Target, a LAGLIDADG domain-containing homing endonuclease protein: MITEADREDVIWLAGLLEGEGTFDLHRGKYPRVRVAMCDRDVVGRAATLFGSTIRLTLKPAPFQATWHAEISGARAVEIMTAVLPHMGARRSAKIAEVLGRAAMRKETRGSIPGPRLTRPPGLLHSSK

Starting binder, a nanobody (VHH): QVQLVESGGGLVQPGGSLRLSCAASGFTVKDSIMTWVRQAPGKGPEWIAVIVFDRTFTRTDSTKGRFTISRDNAKNTLYLQMTSLKPEDTALYYCAKGSTDEGFLDYRGPGTQVTVSS

The site was largely helical. CDR2 of the binder lay against target Thr81, Leu84, Ser92 and Ala96, while CDR1 met target Ala103. Binder framework residues Val37, Pro45 and Trp47 gathered around target Met104. CDR3 reached target Pro31, Glu78 and part of the stretch from Ser111 to Thr118.

All structures and binding changes described here were computed, and none was measured experimentally. Each mutant was made from the current lead, the best design up to that point, and compared with it. Residues are numbered sequentially along each chain, with no antibody numbering scheme.

## Mutant 1: F104L

The CDR3 mutation F104L was predicted to impair binding. Binder Phe104 had rested against target Pro31, and the leucine mutant could not be placed reliably on the target. Aromatic rings stack well on proline, so the smaller aliphatic side chain may have been a poor substitute.

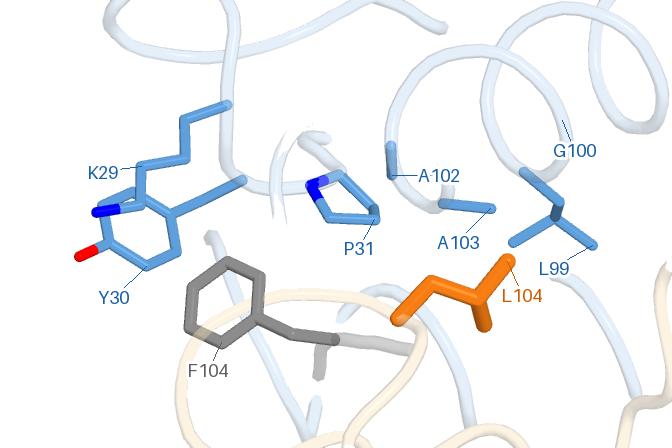
F104L near target Tyr30, Pro31 and Ala102, with the old side chain in gray, the new one in orange and target residues in blue. Only one of the repeated predictions is pictured each time, with dashes for its possible hydrogen bonds; the text follows the consensus of the predictions, so the two can differ.

## Mutant 2: T35M

The predicted effect of T35M, in CDR1, was negative. Binder Thr35 had contacted Ala103 on a target helix, whereas the mutant had no well-defined binding mode. An alanine lets a partner approach closely, which probably left too little room for the longer methionine.

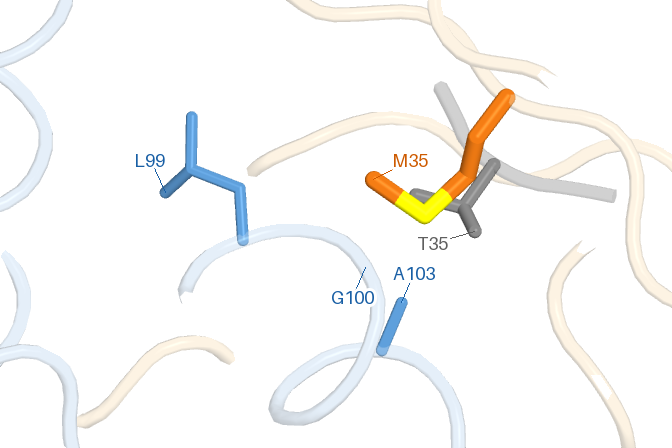
T35M beside target Leu99, Gly100 and Ala103.

## Mutant 3: F57S

In CDR2, F57S was predicted to impair binding. The ring of binder Phe57 had covered target Leu84, Ser92 and Ala96, but the modelled complex became uncertain with serine. A small polar side chain would be expected to leave this mostly nonpolar patch uncovered.

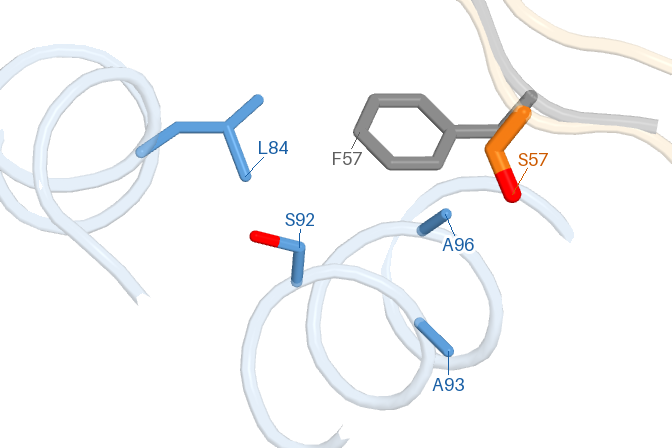
F57S laid onto the earlier design's pose, with target Leu84, Ser92, Ala93 and Ala96.

## Mutant 4: E102G

E102G, in CDR3, left predicted binding essentially unchanged and was not kept. Binder Glu102 had leaned on target Pro115, while glycine only grazed target Gly73 and Ala74 in a shifted pose. Binder Ile33 gained a contact with target Leu99, and binder Asp101 lost its packing against target Thr118. These changes may have offset one another.

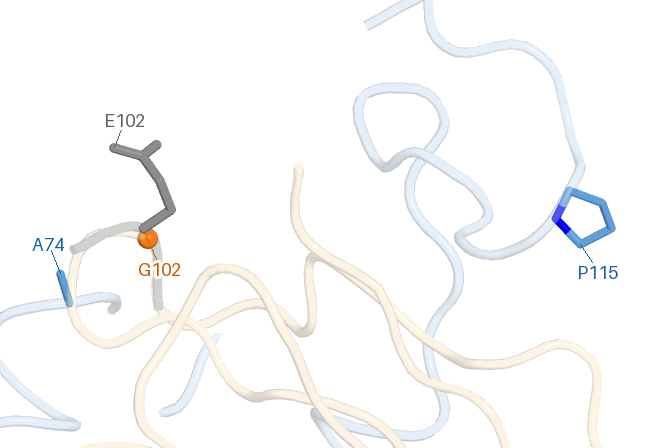
E102G with target Ala74 and Pro115.

## Mutant 5: V52Y

The CDR2 mutation V52Y had a negative predicted effect. Binder Val52 had sat against the helical target residues Thr81 and Leu84, and no dependable arrangement emerged for the mutant. A space suited to a compact valine may not have accommodated a phenol ring.

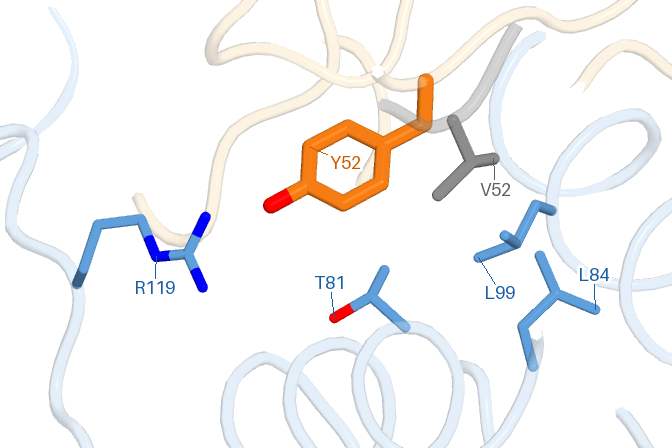
V52Y superimposed on the earlier design's pose, near target Thr81, Leu84 and Leu99.

## Mutant 6: F57Y

The predicted effect of F57Y was neutral, and the starting design remained the current lead. Tyrosine covered target Leu84, Ser92 and Ala96 as phenylalanine had, which suggested that the ring was what serine had lacked. The binder moved, losing the hydrogen bond from its Arg55 to the backbone of target Leu84 and the packing of its Asp101 against target Thr118, at no evident net cost.

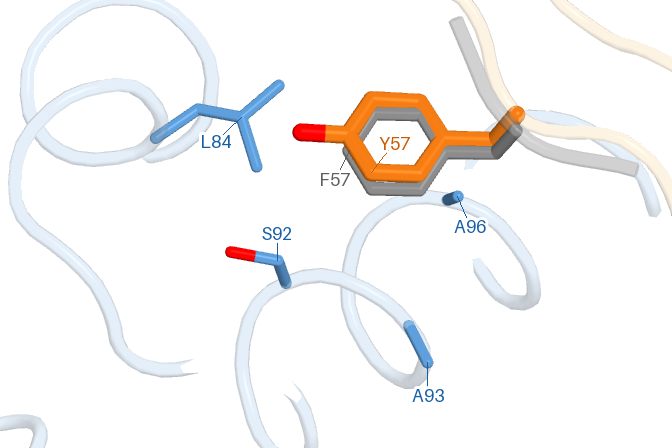
F57Y alongside target Leu84, Ser92, Ala93 and Ala96.

## Mutant 7: L105K

L105K, in CDR3, was predicted to improve binding, and this mutant became the current lead. Binder Leu105 had contacted target Ala103. In the altered pose, lysine only brushed target Arg105 and Leu117, and binder Asp101 no longer packed against target Thr118. Lysine tolerates solvent exposure better than leucine, but the contacts themselves did not explain the gain.

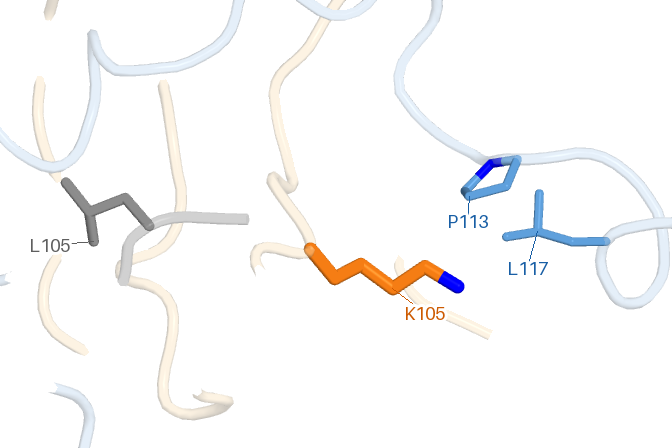
L105K near target Pro113 and Leu117, with the old binder laid onto the new pose.

## Mutant 8: F57T

On the new lead, F57T was predicted to impair binding severely. The contacts of binder Phe57 with target Leu84, Ser92 and Ala96 gave way to a poorly defined complex. Like serine, threonine was presumably too short and polar to span the surface that either aromatic residue had covered.

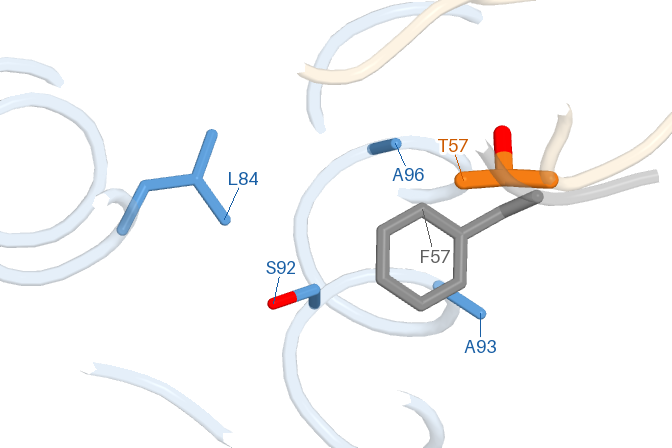
F57T with target Leu84, Ser92, Ala93 and Ala96.

## Mutant 9: F104W

F104W made no appreciable difference to predicted binding and was not carried forward. In the current lead, binder Phe104 lay against target Tyr30. With tryptophan the pose changed, and the indole met target Gly73, Ala74, Val77, Ala102 and Arg105. Taken with the leucine mutant, this suggested that an aromatic ring suited the position, although a larger one with broader contact added nothing.

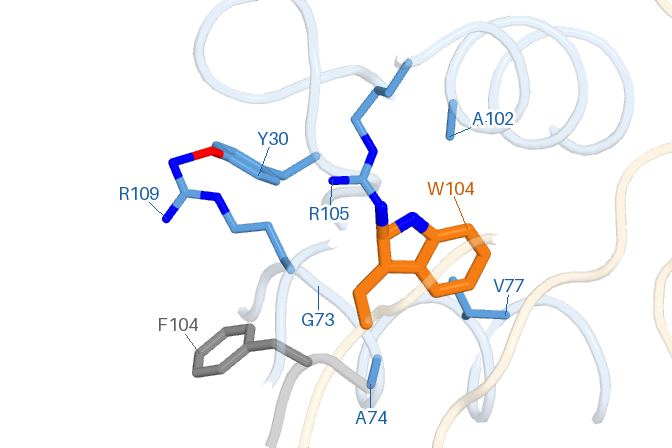
F104W among target Tyr30, Gly73, Ala74, Val77, Ala102 and Arg105.

## Mutant 10: V52Y

When V52Y was made on the lead carrying Lys105, its predicted effect was strongly negative. Binder Val52 had still been in contact with target Thr81 and Leu84, and the tyrosine mutant again lacked a trustworthy placement. A penalty in both backgrounds supported the inference that space here was limited.

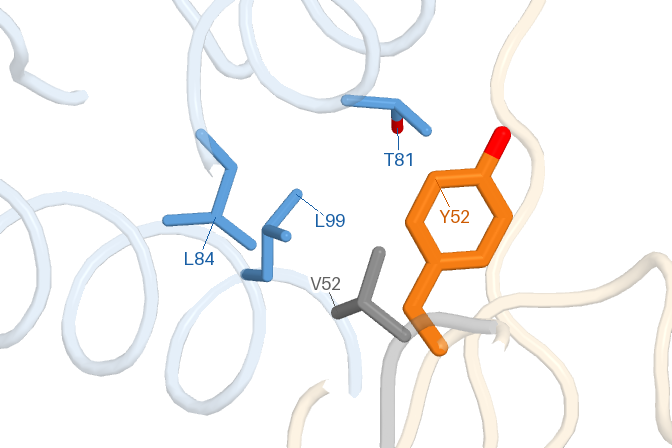
V52Y overlaid on the earlier design's pose, with target Thr81, Leu84 and Leu99.

## Mutant 11: V50T

V50T, in CDR2, was predicted to impair binding greatly. Binder Val50 had made only glancing contact with target Ala96 and Gly100, yet the mutant could not be positioned with any certainty. Such light contacts did not account for so large an effect. Threonine is about the size of valine, so one possibility is that its hydroxyl was buried without a hydrogen-bond partner.

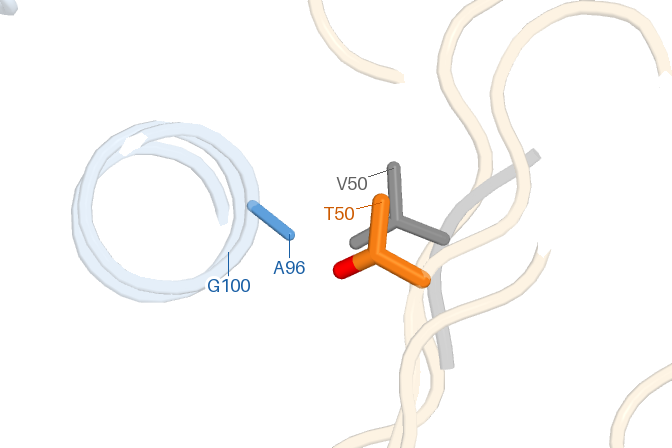
V50T opposite target Ala96 and Gly100.

## Mutant 12: D101Y

Predicted binding stayed about level with the CDR3 mutation D101Y, so the current lead was retained. Binder Asp101 had just reached target Ala74, whereas tyrosine lay against target Pro120 after the binder moved. Neither the negative charge nor the new ring contact appeared to be decisive.

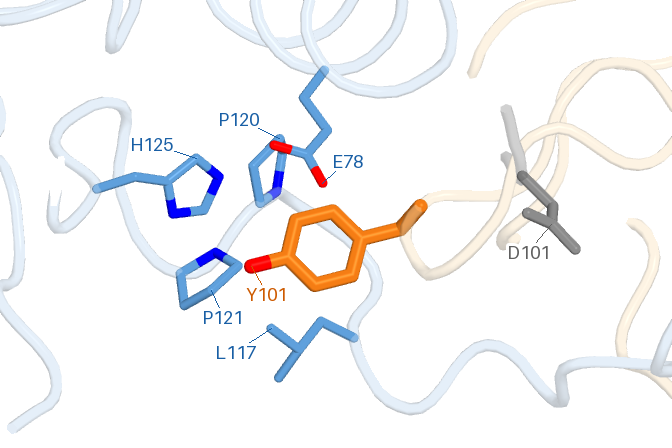
D101Y near target Glu78, Leu117 and Pro120, with the old binder superimposed on the new pose.

## Mutant 13: T100V

T100V, in CDR3, had a neutral predicted effect and was not adopted. Binder Thr100 had skimmed target Ala74, and valine contacted target Val77 in an adjusted pose. Exchanging a hydroxyl for a methyl group suited that nonpolar neighbour, but the contact was apparently too modest to matter.

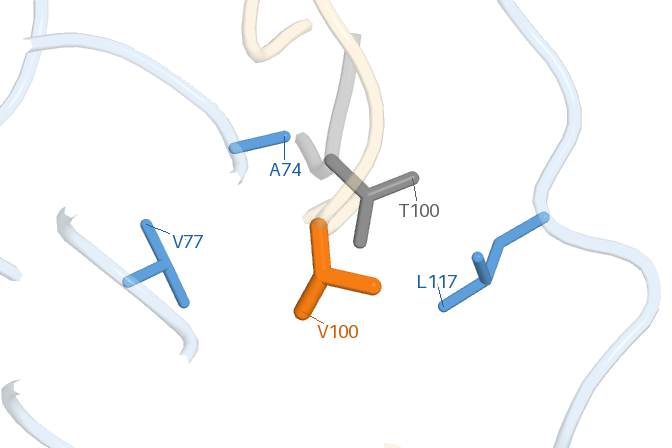
T100V beside target Ala74, Val77 and Leu117.

## Mutant 14: T35Q

For T35Q, the predicted effect was large and negative. Binder Thr35 had sat against target Ala103, and the glutamine mutant gave no credible model of the complex. Polar glutamine and nonpolar methionine had now both fared poorly, pointing to side-chain length or loss of branching as a likelier cause than polarity.

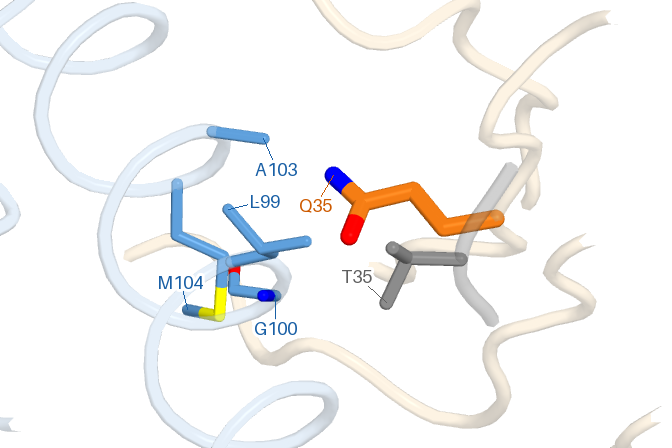
T35Q facing target Leu99, Gly100, Ala103 and Met104.

## Mutant 15: G98I

The CDR3 mutation G98I was predicted to improve binding greatly, and it joined L105K in the current lead. Binder Gly98 had made no consistent contact with the target, while isoleucine reached target Val77, Leu99 and Ala103. It probably filled a vacant hydrophobic space among these helical residues.

The pose also changed. Binder Thr100 came against target Val77, and binder Asp106 gained a salt bridge with target Lys29 and a backbone hydrogen bond to target Arg105. Some of the benefit may therefore have been indirect.

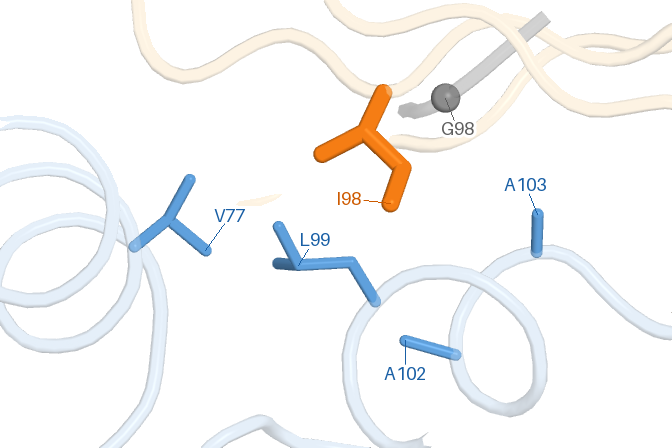
G98I with target Val77, Leu99, Ala102 and Ala103.

## Mutant 16: D106V

D106V, in CDR3, had a positive predicted effect and was added to the current lead. Binder Asp106 had formed salt bridges with target Lys29 and Arg105, as well as the backbone hydrogen bond to the latter. Valine exchanged these for nonpolar contact with target Ala103.

As the binder resettled, its Val37 met target Ala103, its Trp47 met target Arg101 and its Thr100 met target Glu78, while its Ile33 left target Leu99. Salt bridges often yield little net energy because charged groups must shed water to form them, so the added packing plausibly outweighed their loss.

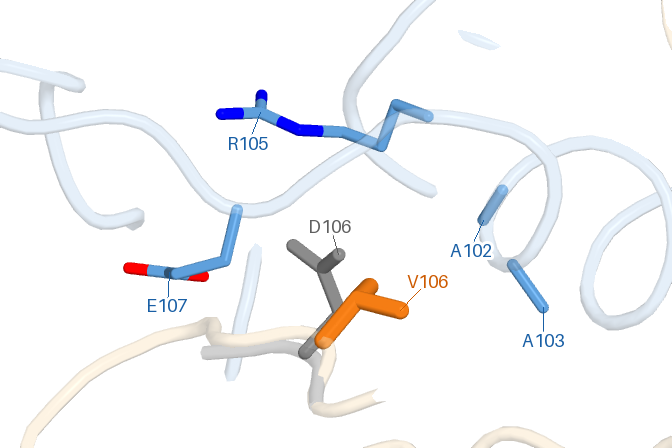
D106V near target Ala103, Arg105 and Glu107, with the old binder overlaid on the new pose.

## Mutant 17: F57Y

In this background, F57Y was predicted neither to improve nor to impair binding, and phenylalanine was retained. Tyrosine preserved the contacts with target Leu84, Ser92 and Ala96 but not that with Ala93, and binder Arg55 gained a contact with target Pro85. As before, the added hydroxyl seemed to be tolerated without being useful.

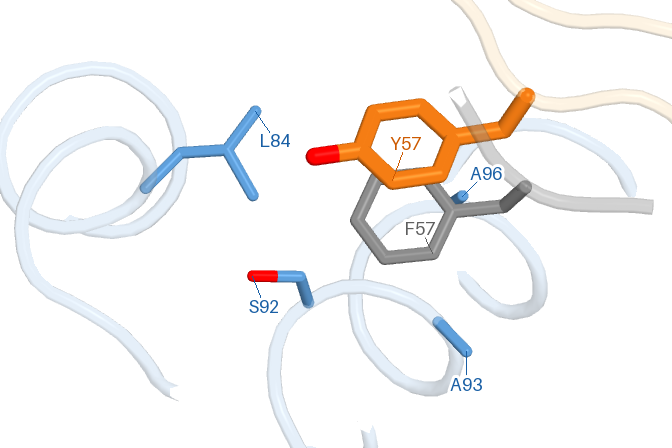
F57Y next to target Leu84, Ser92, Ala93 and Ala96.

## Best design and target preferences

The best design overall was mutant 16, carrying G98I/L105K/D106V: QVQLVESGGGLVQPGGSLRLSCAASGFTVKDSIMTWVRQAPGKGPEWIAVIVFDRTFTRTDSTKGRFTISRDNAKNTLYLQMTSLKPEDTALYYCAKISTDEGFKVYRGPGTQVTVSS

Its predicted binding was far better than that of the starting design, and its interface was modelled with confidence.

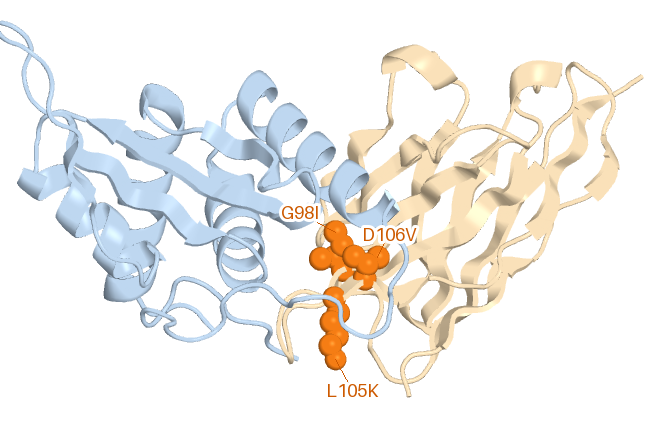
The whole final complex, with the target in pale blue, the binder in pale orange and the side chains of G98I/L105K/D106V as orange spheres.

The predictions favored a binder that covered the target's helices with closely fitted, mostly nonpolar side chains. In CDR3, this meant isoleucine at position 98 against target Val77, Leu99 and Ala103, and valine at 106 against target Ala103, even at the expense of salt bridges. Binder position 104 suited an aromatic ring, which in the best design lay among target Tyr30, Pro31, Gly73, Ala74, Val77 and Ala102. Lysine was preferred to leucine at binder position 105 for unclear reasons, while the single mutations tried at 100, 101 and 102 made little difference.

Elsewhere in the binder, the predictions favored phenylalanine or tyrosine at 57 over target Leu84, Ser92 and Ala96, together with compact, branched residues at 35 (threonine), 50 and 52 (both valine). The framework contacts around target Met104 and those of binder Ile33, Phe53 and Arg55 around target Thr81 and Leu84 also formed part of the interface, but they were not tested by mutation. The binder changes to avoid, according to the predictions, were long side chains at 35, a polar one at 50, a bulky ring at 52, and loss of the aromatic ring at 57 or 104.